The target is a bacterial DUF2267 domain-containing protein.

Target sequence: MDELVKLVVQKTGIPEPAARQAVEVVLGFLKEKLPAPIADQIDAVVSGSGKLDDVTKGLKNFLKNS

Starting minibinder: MEKVKIKKVSVEYDENGLVKTLTIEDDKGLVITLERPTFKDVLTAMVSMVVESNADEFDFEPSQIEEVAELVLIGLENDKAAANQ

The two are predicted to dock like this:
Amino acid sequence: MDELVKLVVQKTGIPEPAARQAVEVVLGFLKEKLPAPIADQIDAVVSGSGKLDDVTKGLKNFLKNS
Amino acid sequence: MEKVKIKKVSVEYDENGLVKTLTIEDDKGLVITLERPTFKDVLTAMVSMVVESNADEFDFEPSQIEEVAELVLIGLENDKAAANQ
């Protein structure tokens, strides 16, 4: 979360509170639209402690079975 | 209440199957082009669309949910490849 918000501030020049709110809007949307196992792992990846392999495999299986 | 919606997503791949160029267009005519995007770059582009539109919500056409999942996957694969370099 903090790394992504910091990057948004750097790219857009907006204040950190506004950047954080916009990030929460986008992440909330992704969690609502994606299958729950993937959505839960996105939070971990965004916070910098995530398991990239688990999220990647979940997405590939979702797309493959679609 | 203002909502931004993604209307078009275009992907160009290199010879190794990695994303070279990603282009996202919203319903308000904003076009964002990313070279070699990471997962955070993709998220930042989506956030920028929300900020530029003064939007309270972000949305996709229902038929685009697979494209959204593919965007996340592309970012994750590029992040993984970069980490192994």

All structures and changes in binding described here come from computation, not experiment.

The first candidate, F39R with I65G, is predicted to be deleterious. It replaces a hydrophobic residue in each binder helix, but neither it nor the starting design docks convincingly, so contacts cannot explain the result.

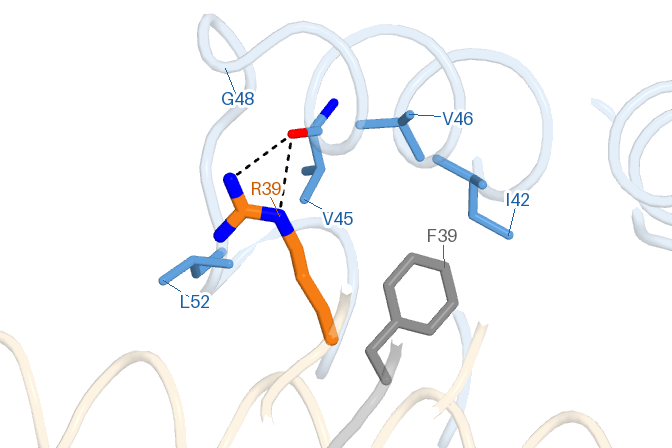
F39R near target I42, V45 and V46, with the old side chain gray, the new one orange and target residues blue. The close-ups each come from a single predicted structure, whose polar contacts are dashed; some don't hold up in repeat predictions, and the text doesn't count them.

V47A, in the binder's first helix, is predicted to boost binding. A credible complex now appears, with the alanine nestled against target V8, A22 and V23. Its lone methyl group probably lets the helix sit closer than branched valine does. This becomes the current lead.

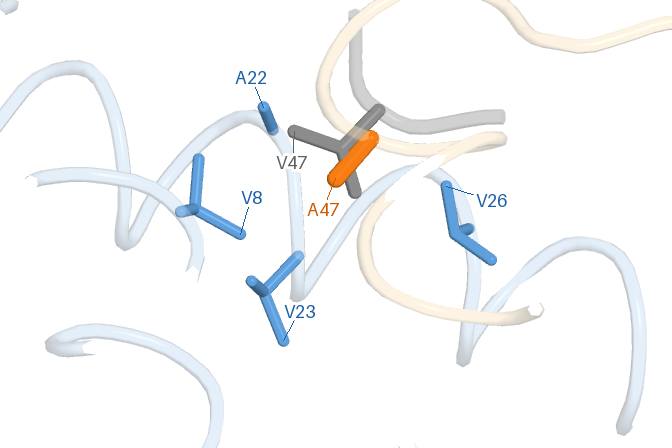
V47A with target V8, A22, V23 and V26.

D79E, in the second helix, is predicted to be neutral. Either acidic side chain rests on target L52, so the extra length seems to add little, while binder L76 loses contact with target T56. The current lead keeps D79.

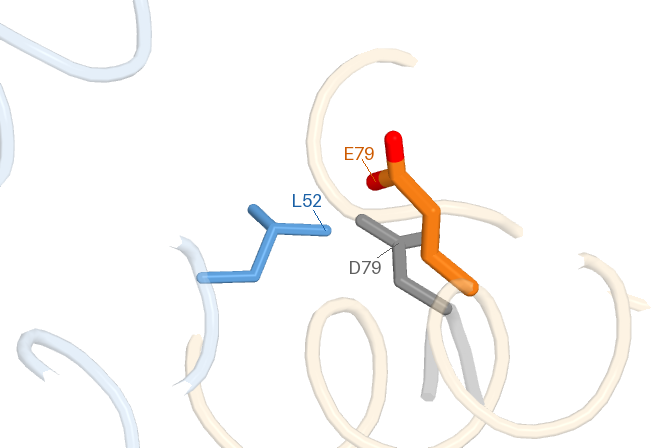
D79E beside target L52.

Together, S48T and A69L are predicted to stabilize the complex. In the first helix, serine only grazes target K11 and T12, whereas threonine settles against T12. In the second, leucine keeps alanine's contacts with target F62 and L63 and also reaches L34 and L59. Binder E77 meets target K60 as well. Both substitutions add nonpolar surface and either could be responsible; both are carried forward.

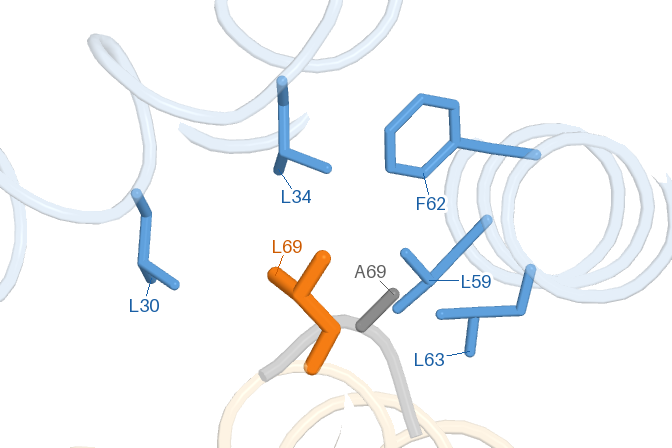
A69L among target L30, L34, L59, F62 and L63.

Combining A47I, V50Y, V51Q and D56S is predicted to be harmful, and the binder no longer docks reliably. In the current lead, A47 fits against target V8, A22 and V23, V50 against A22 and V25, and V51 against I14, while loop residue D56 brushes V25. Larger or more polar side chains may disrupt this snug stretch of the first helix.

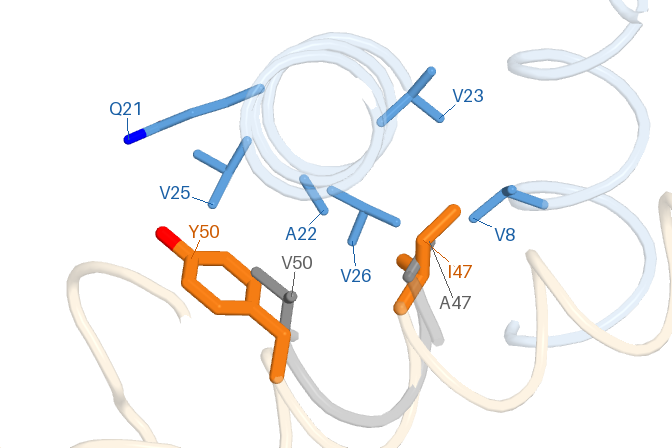
A47I and V50Y with target V8, A22, V23 and V25.

F60H with D79Y is predicted to diminish binding sharply, leaving no trustworthy complex. The binder's loop gives up a phenylalanine lying against target F29 and K33, and a bulky ring replaces the aspartate beside target L52. Their effects cannot be separated.

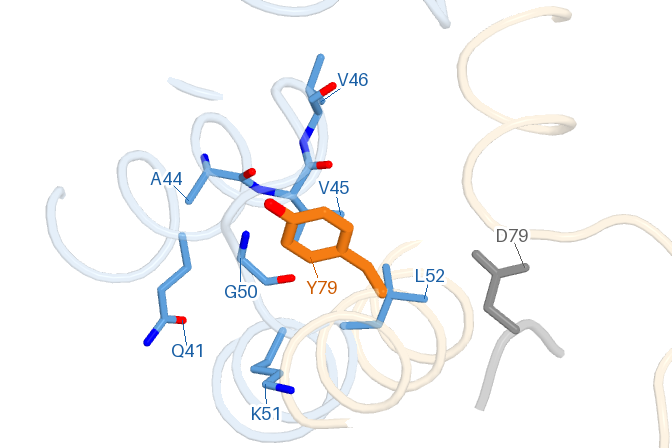
D79Y, overlaid on the earlier design's pose, near target V45, V46 and L52.

The set M46L, E57I and D79Y is predicted to be deleterious, and its placement is also uncertain. Flexible binder M46 may suit its partner, target V26, better than branched leucine, while loop residue E57 only skims target V25. D79Y has now appeared in two unfavorable candidates, which makes it a suspect without convicting it.

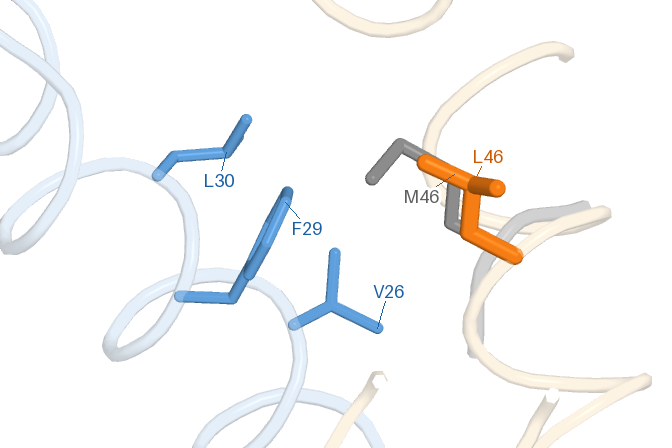
M46L facing target V26, F29 and L30.

K40R, T48S, E70Q and L73V are jointly predicted to destabilize the complex. Arginine preserves the salt bridge to target E3 and adds contact with L4, and position 70 stays at the fringe of target L63. The losses come with the shortened side chains: serine loosens the hold on target T12, and valine retains target L59, K60 and L63 but misses T56. Thinner packing is a plausible cause.

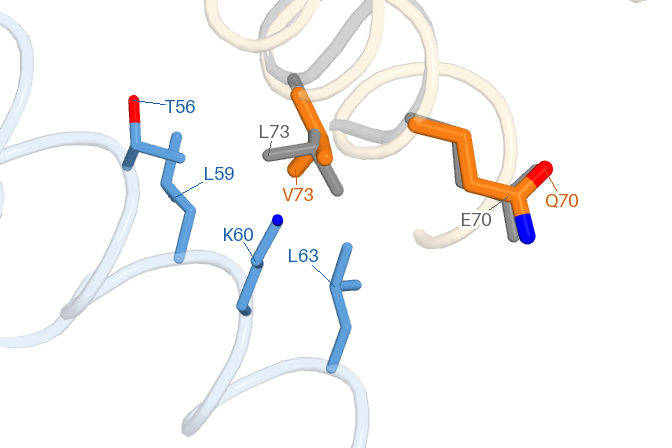
L73V and E70Q with target T56, L59, K60 and L63.

A large drop in binding is predicted for A47F, D56L, F60Y and E70D, with no dependable docking. Binder D56 and E70 make only glancing contacts in the current lead, and tyrosine preserves the ring that lies by target F29 and K33. The likeliest problem is a phenylalanine forced into alanine's small space at target V8, A22 and V23.

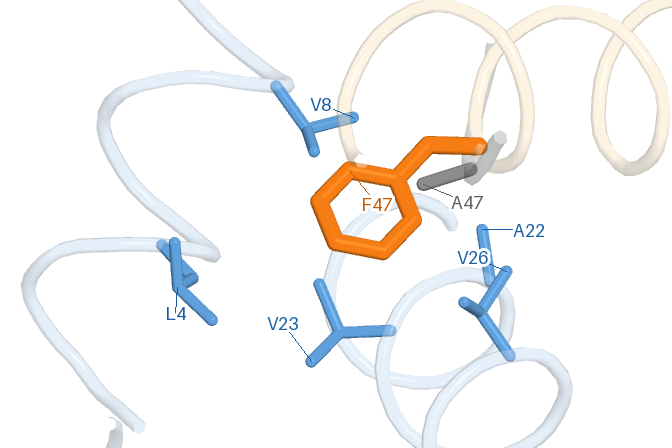
A47F among target L4, V8, A22, V23 and V26.

The combination K40R, T44S, A47V and E66D is predicted to be harmful. This time arginine lacks the salt bridge to target E3 and merely brushes L7. Serine weakens threonine's contacts with target L7, V8 and K11, and position 66 remains peripheral. Valine at 47 is accommodated and even reaches target V26, but binder F58 loses target V25. The first helix may be less well seated.

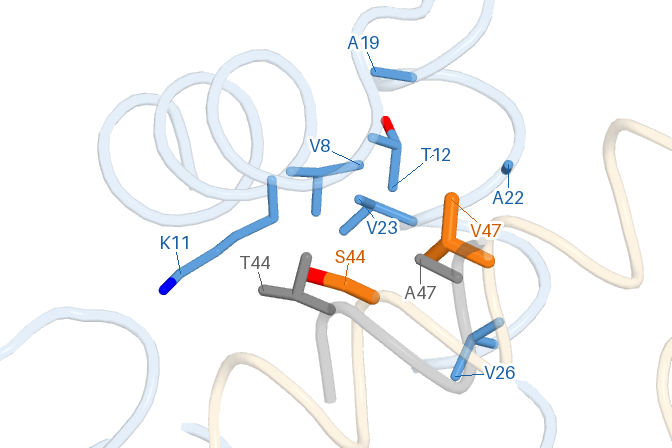
A47V and T44S with target V8, K11, A22, V23 and V26.

L43Y, V50K and E70T are predicted to destabilize the complex severely, and no reliable arrangement emerges. Binder E70 is marginal, but L43 lies against target L4, and V50 against A22 and V25. A large polar ring and a charge are probably poor matches for these greasy surfaces.

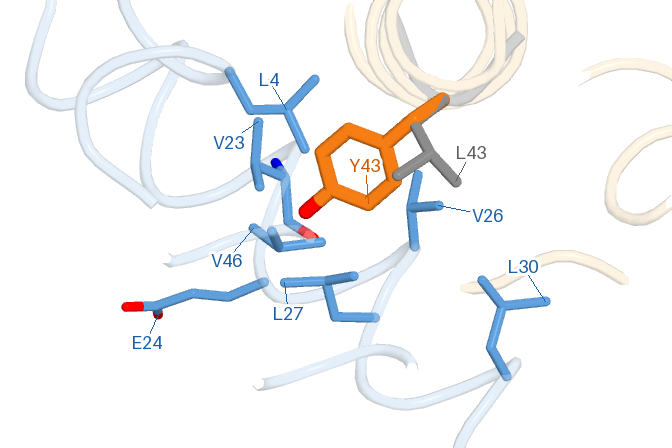
L43Y, overlaid on the earlier design's pose, near target L4, V26 and L27.

T21I, F60D, E66K and V68F are predicted to boost binding greatly. Position 21, on a strand, has no consistent target contact, and position 66 still only grazes target L63. Aspartate at 60 gives up the packing on target F29 and K33, staying loosely near the lysine. Phenylalanine at 68 takes over valine's contact with F29, where aromatic rings could pair well, and binder I65 joins it. Binder E70 and K80 gain contacts with target L63 and D53, respectively, while E77 loses target K60. The credit cannot be divided, but F60 is evidently dispensable in this setting. All four enter the current lead.

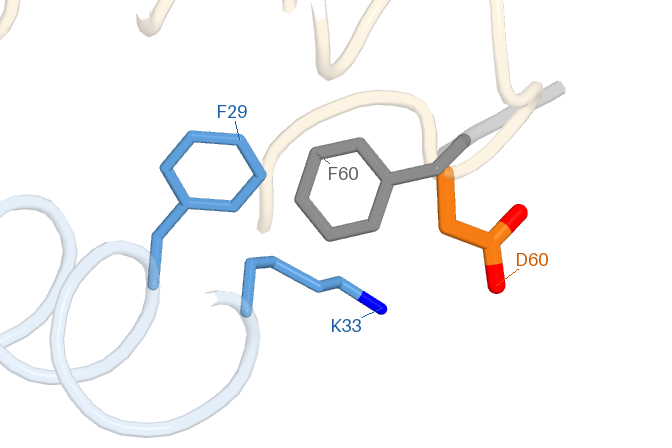
F60D beside target F29 and K33.

On its own, L69F is predicted to diminish binding. The ring keeps leucine's contacts with target L34, F62 and L63 and extends to L30, K33 and L59. Binder D60 gains a salt bridge to K33, while K80 loses target T56. These contacts do not readily explain the decline; perhaps the rigid ring crowds a site better sized for leucine.

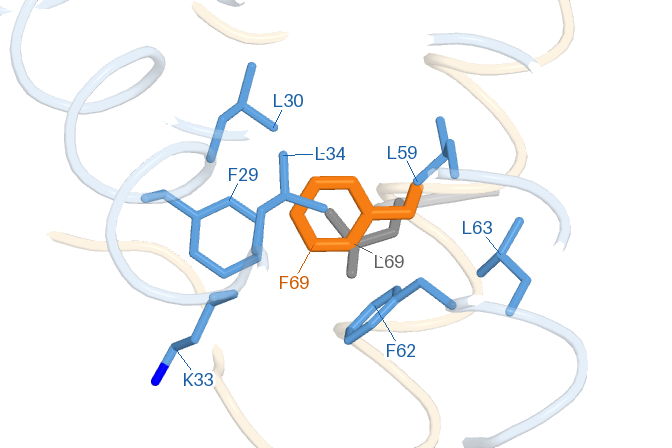
L69F among target L30, K33, L34, L59, F62 and L63.

The pair L69Q and L73A is predicted to be strongly deleterious. Glutamine keeps target L34 but loses F62 and L63, and alanine abandons L59, K60 and L63. Binder F39, E70 and V72 also lose contacts. New ones from binder M46 and D60, including a salt bridge to target K33, apparently cannot replace the second helix's hydrophobic grip.

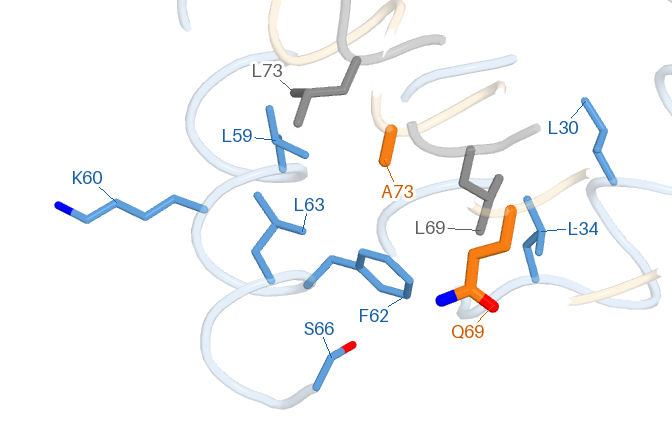
L69Q and L73A with target L34, L59, K60, F62 and L63.

S10V, D56T and F58L are predicted to be beneficial. Position 10 sits on a strand without lasting target contact, and position 56 still skims target V25. In the loop, leucine at 58 keeps target F29 but releases V25 and V26. Binder D60 forms a salt bridge with target K33, while M46, A47 and V50 each shed some packing. The contacts offer no clear explanation, though valine may favor the binder's own strand. All three are kept.

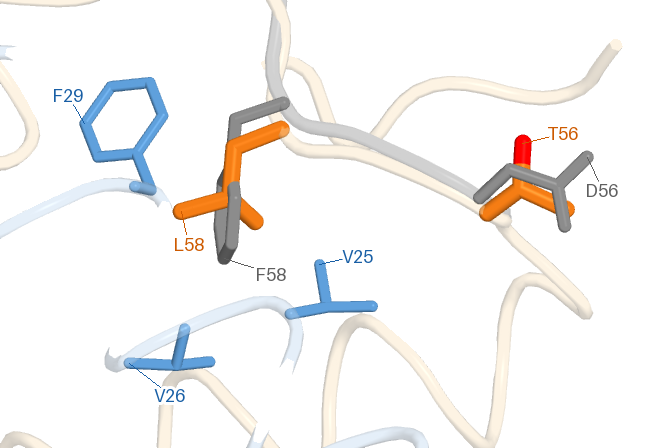
F58L and D56T with target V25, V26 and F29.

K66W alone is predicted to be very harmful. Tryptophan presses against target L63, which lysine only brushes, and binder V50 and L76 gain contacts with target V25 and V55. Binder K80 leaves target L52 but also escapes the like charge of K57. Little here accounts for so large a decline, although this edge position may suit a flexible, charged residue better than a bulky ring.

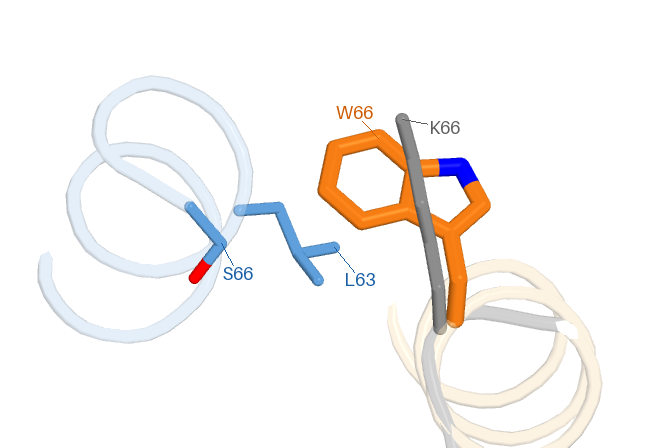
K66W beside target L63 and S66.

The best design overall carries S10V, T21I, V47A, S48T, D56T, F58L, F60D, E66K, V68F and A69L. Its predicted binding is far better than the start's, and its interface is modelled with confidence.

Final sequence: MEKVKIKKVVVEYDENGLVKILTIEDDKGLVITLERPTFKDVLTAMATMVVESNATELDDEPSQIKEFLELVLIGLENDKAAANQ

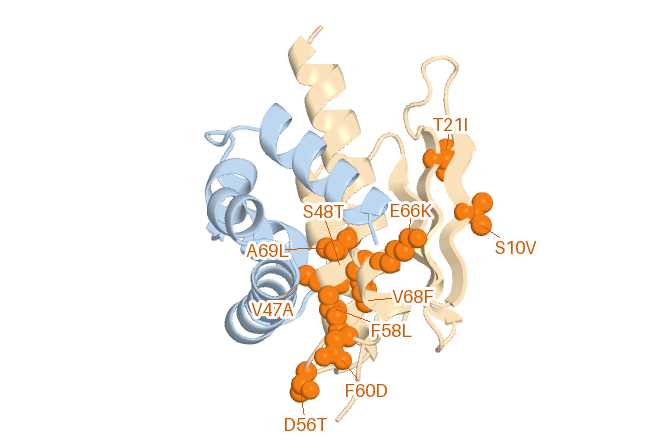
The final complex, with the target pale blue, the binder pale orange and side chains that differ from the start as orange spheres.

For this target, the predictions favor two largely hydrophobic helical faces with carefully sized side chains. In the binder's first helix, that means a small alanine at 47 against target A22 and V23, and threonines at 44 and 48 against target L7, V8 and T12. Nonpolar F39, L43, M46, V50 and V51 complete this face. In the second helix, leucines at 69 and 73 cover target L34, L59, F62 and L63, supported by binder V72 and L76. Between these patches, binder L58, I65 and F68 gather around target F29.

Complementary charges line the edges, pairing binder K40, D60, E77 and K80 with target E3, K33, K60 and D53, respectively. The predictions argue against phenylalanine at 69 and tryptophan at 66, even though both add contact. Less directly, since the substitutions come in groups, they also discourage bulk at 47, tyrosine at 79, polar residues at 43, 50, 51 or 69, and shorter side chains at 44, 48 or 73.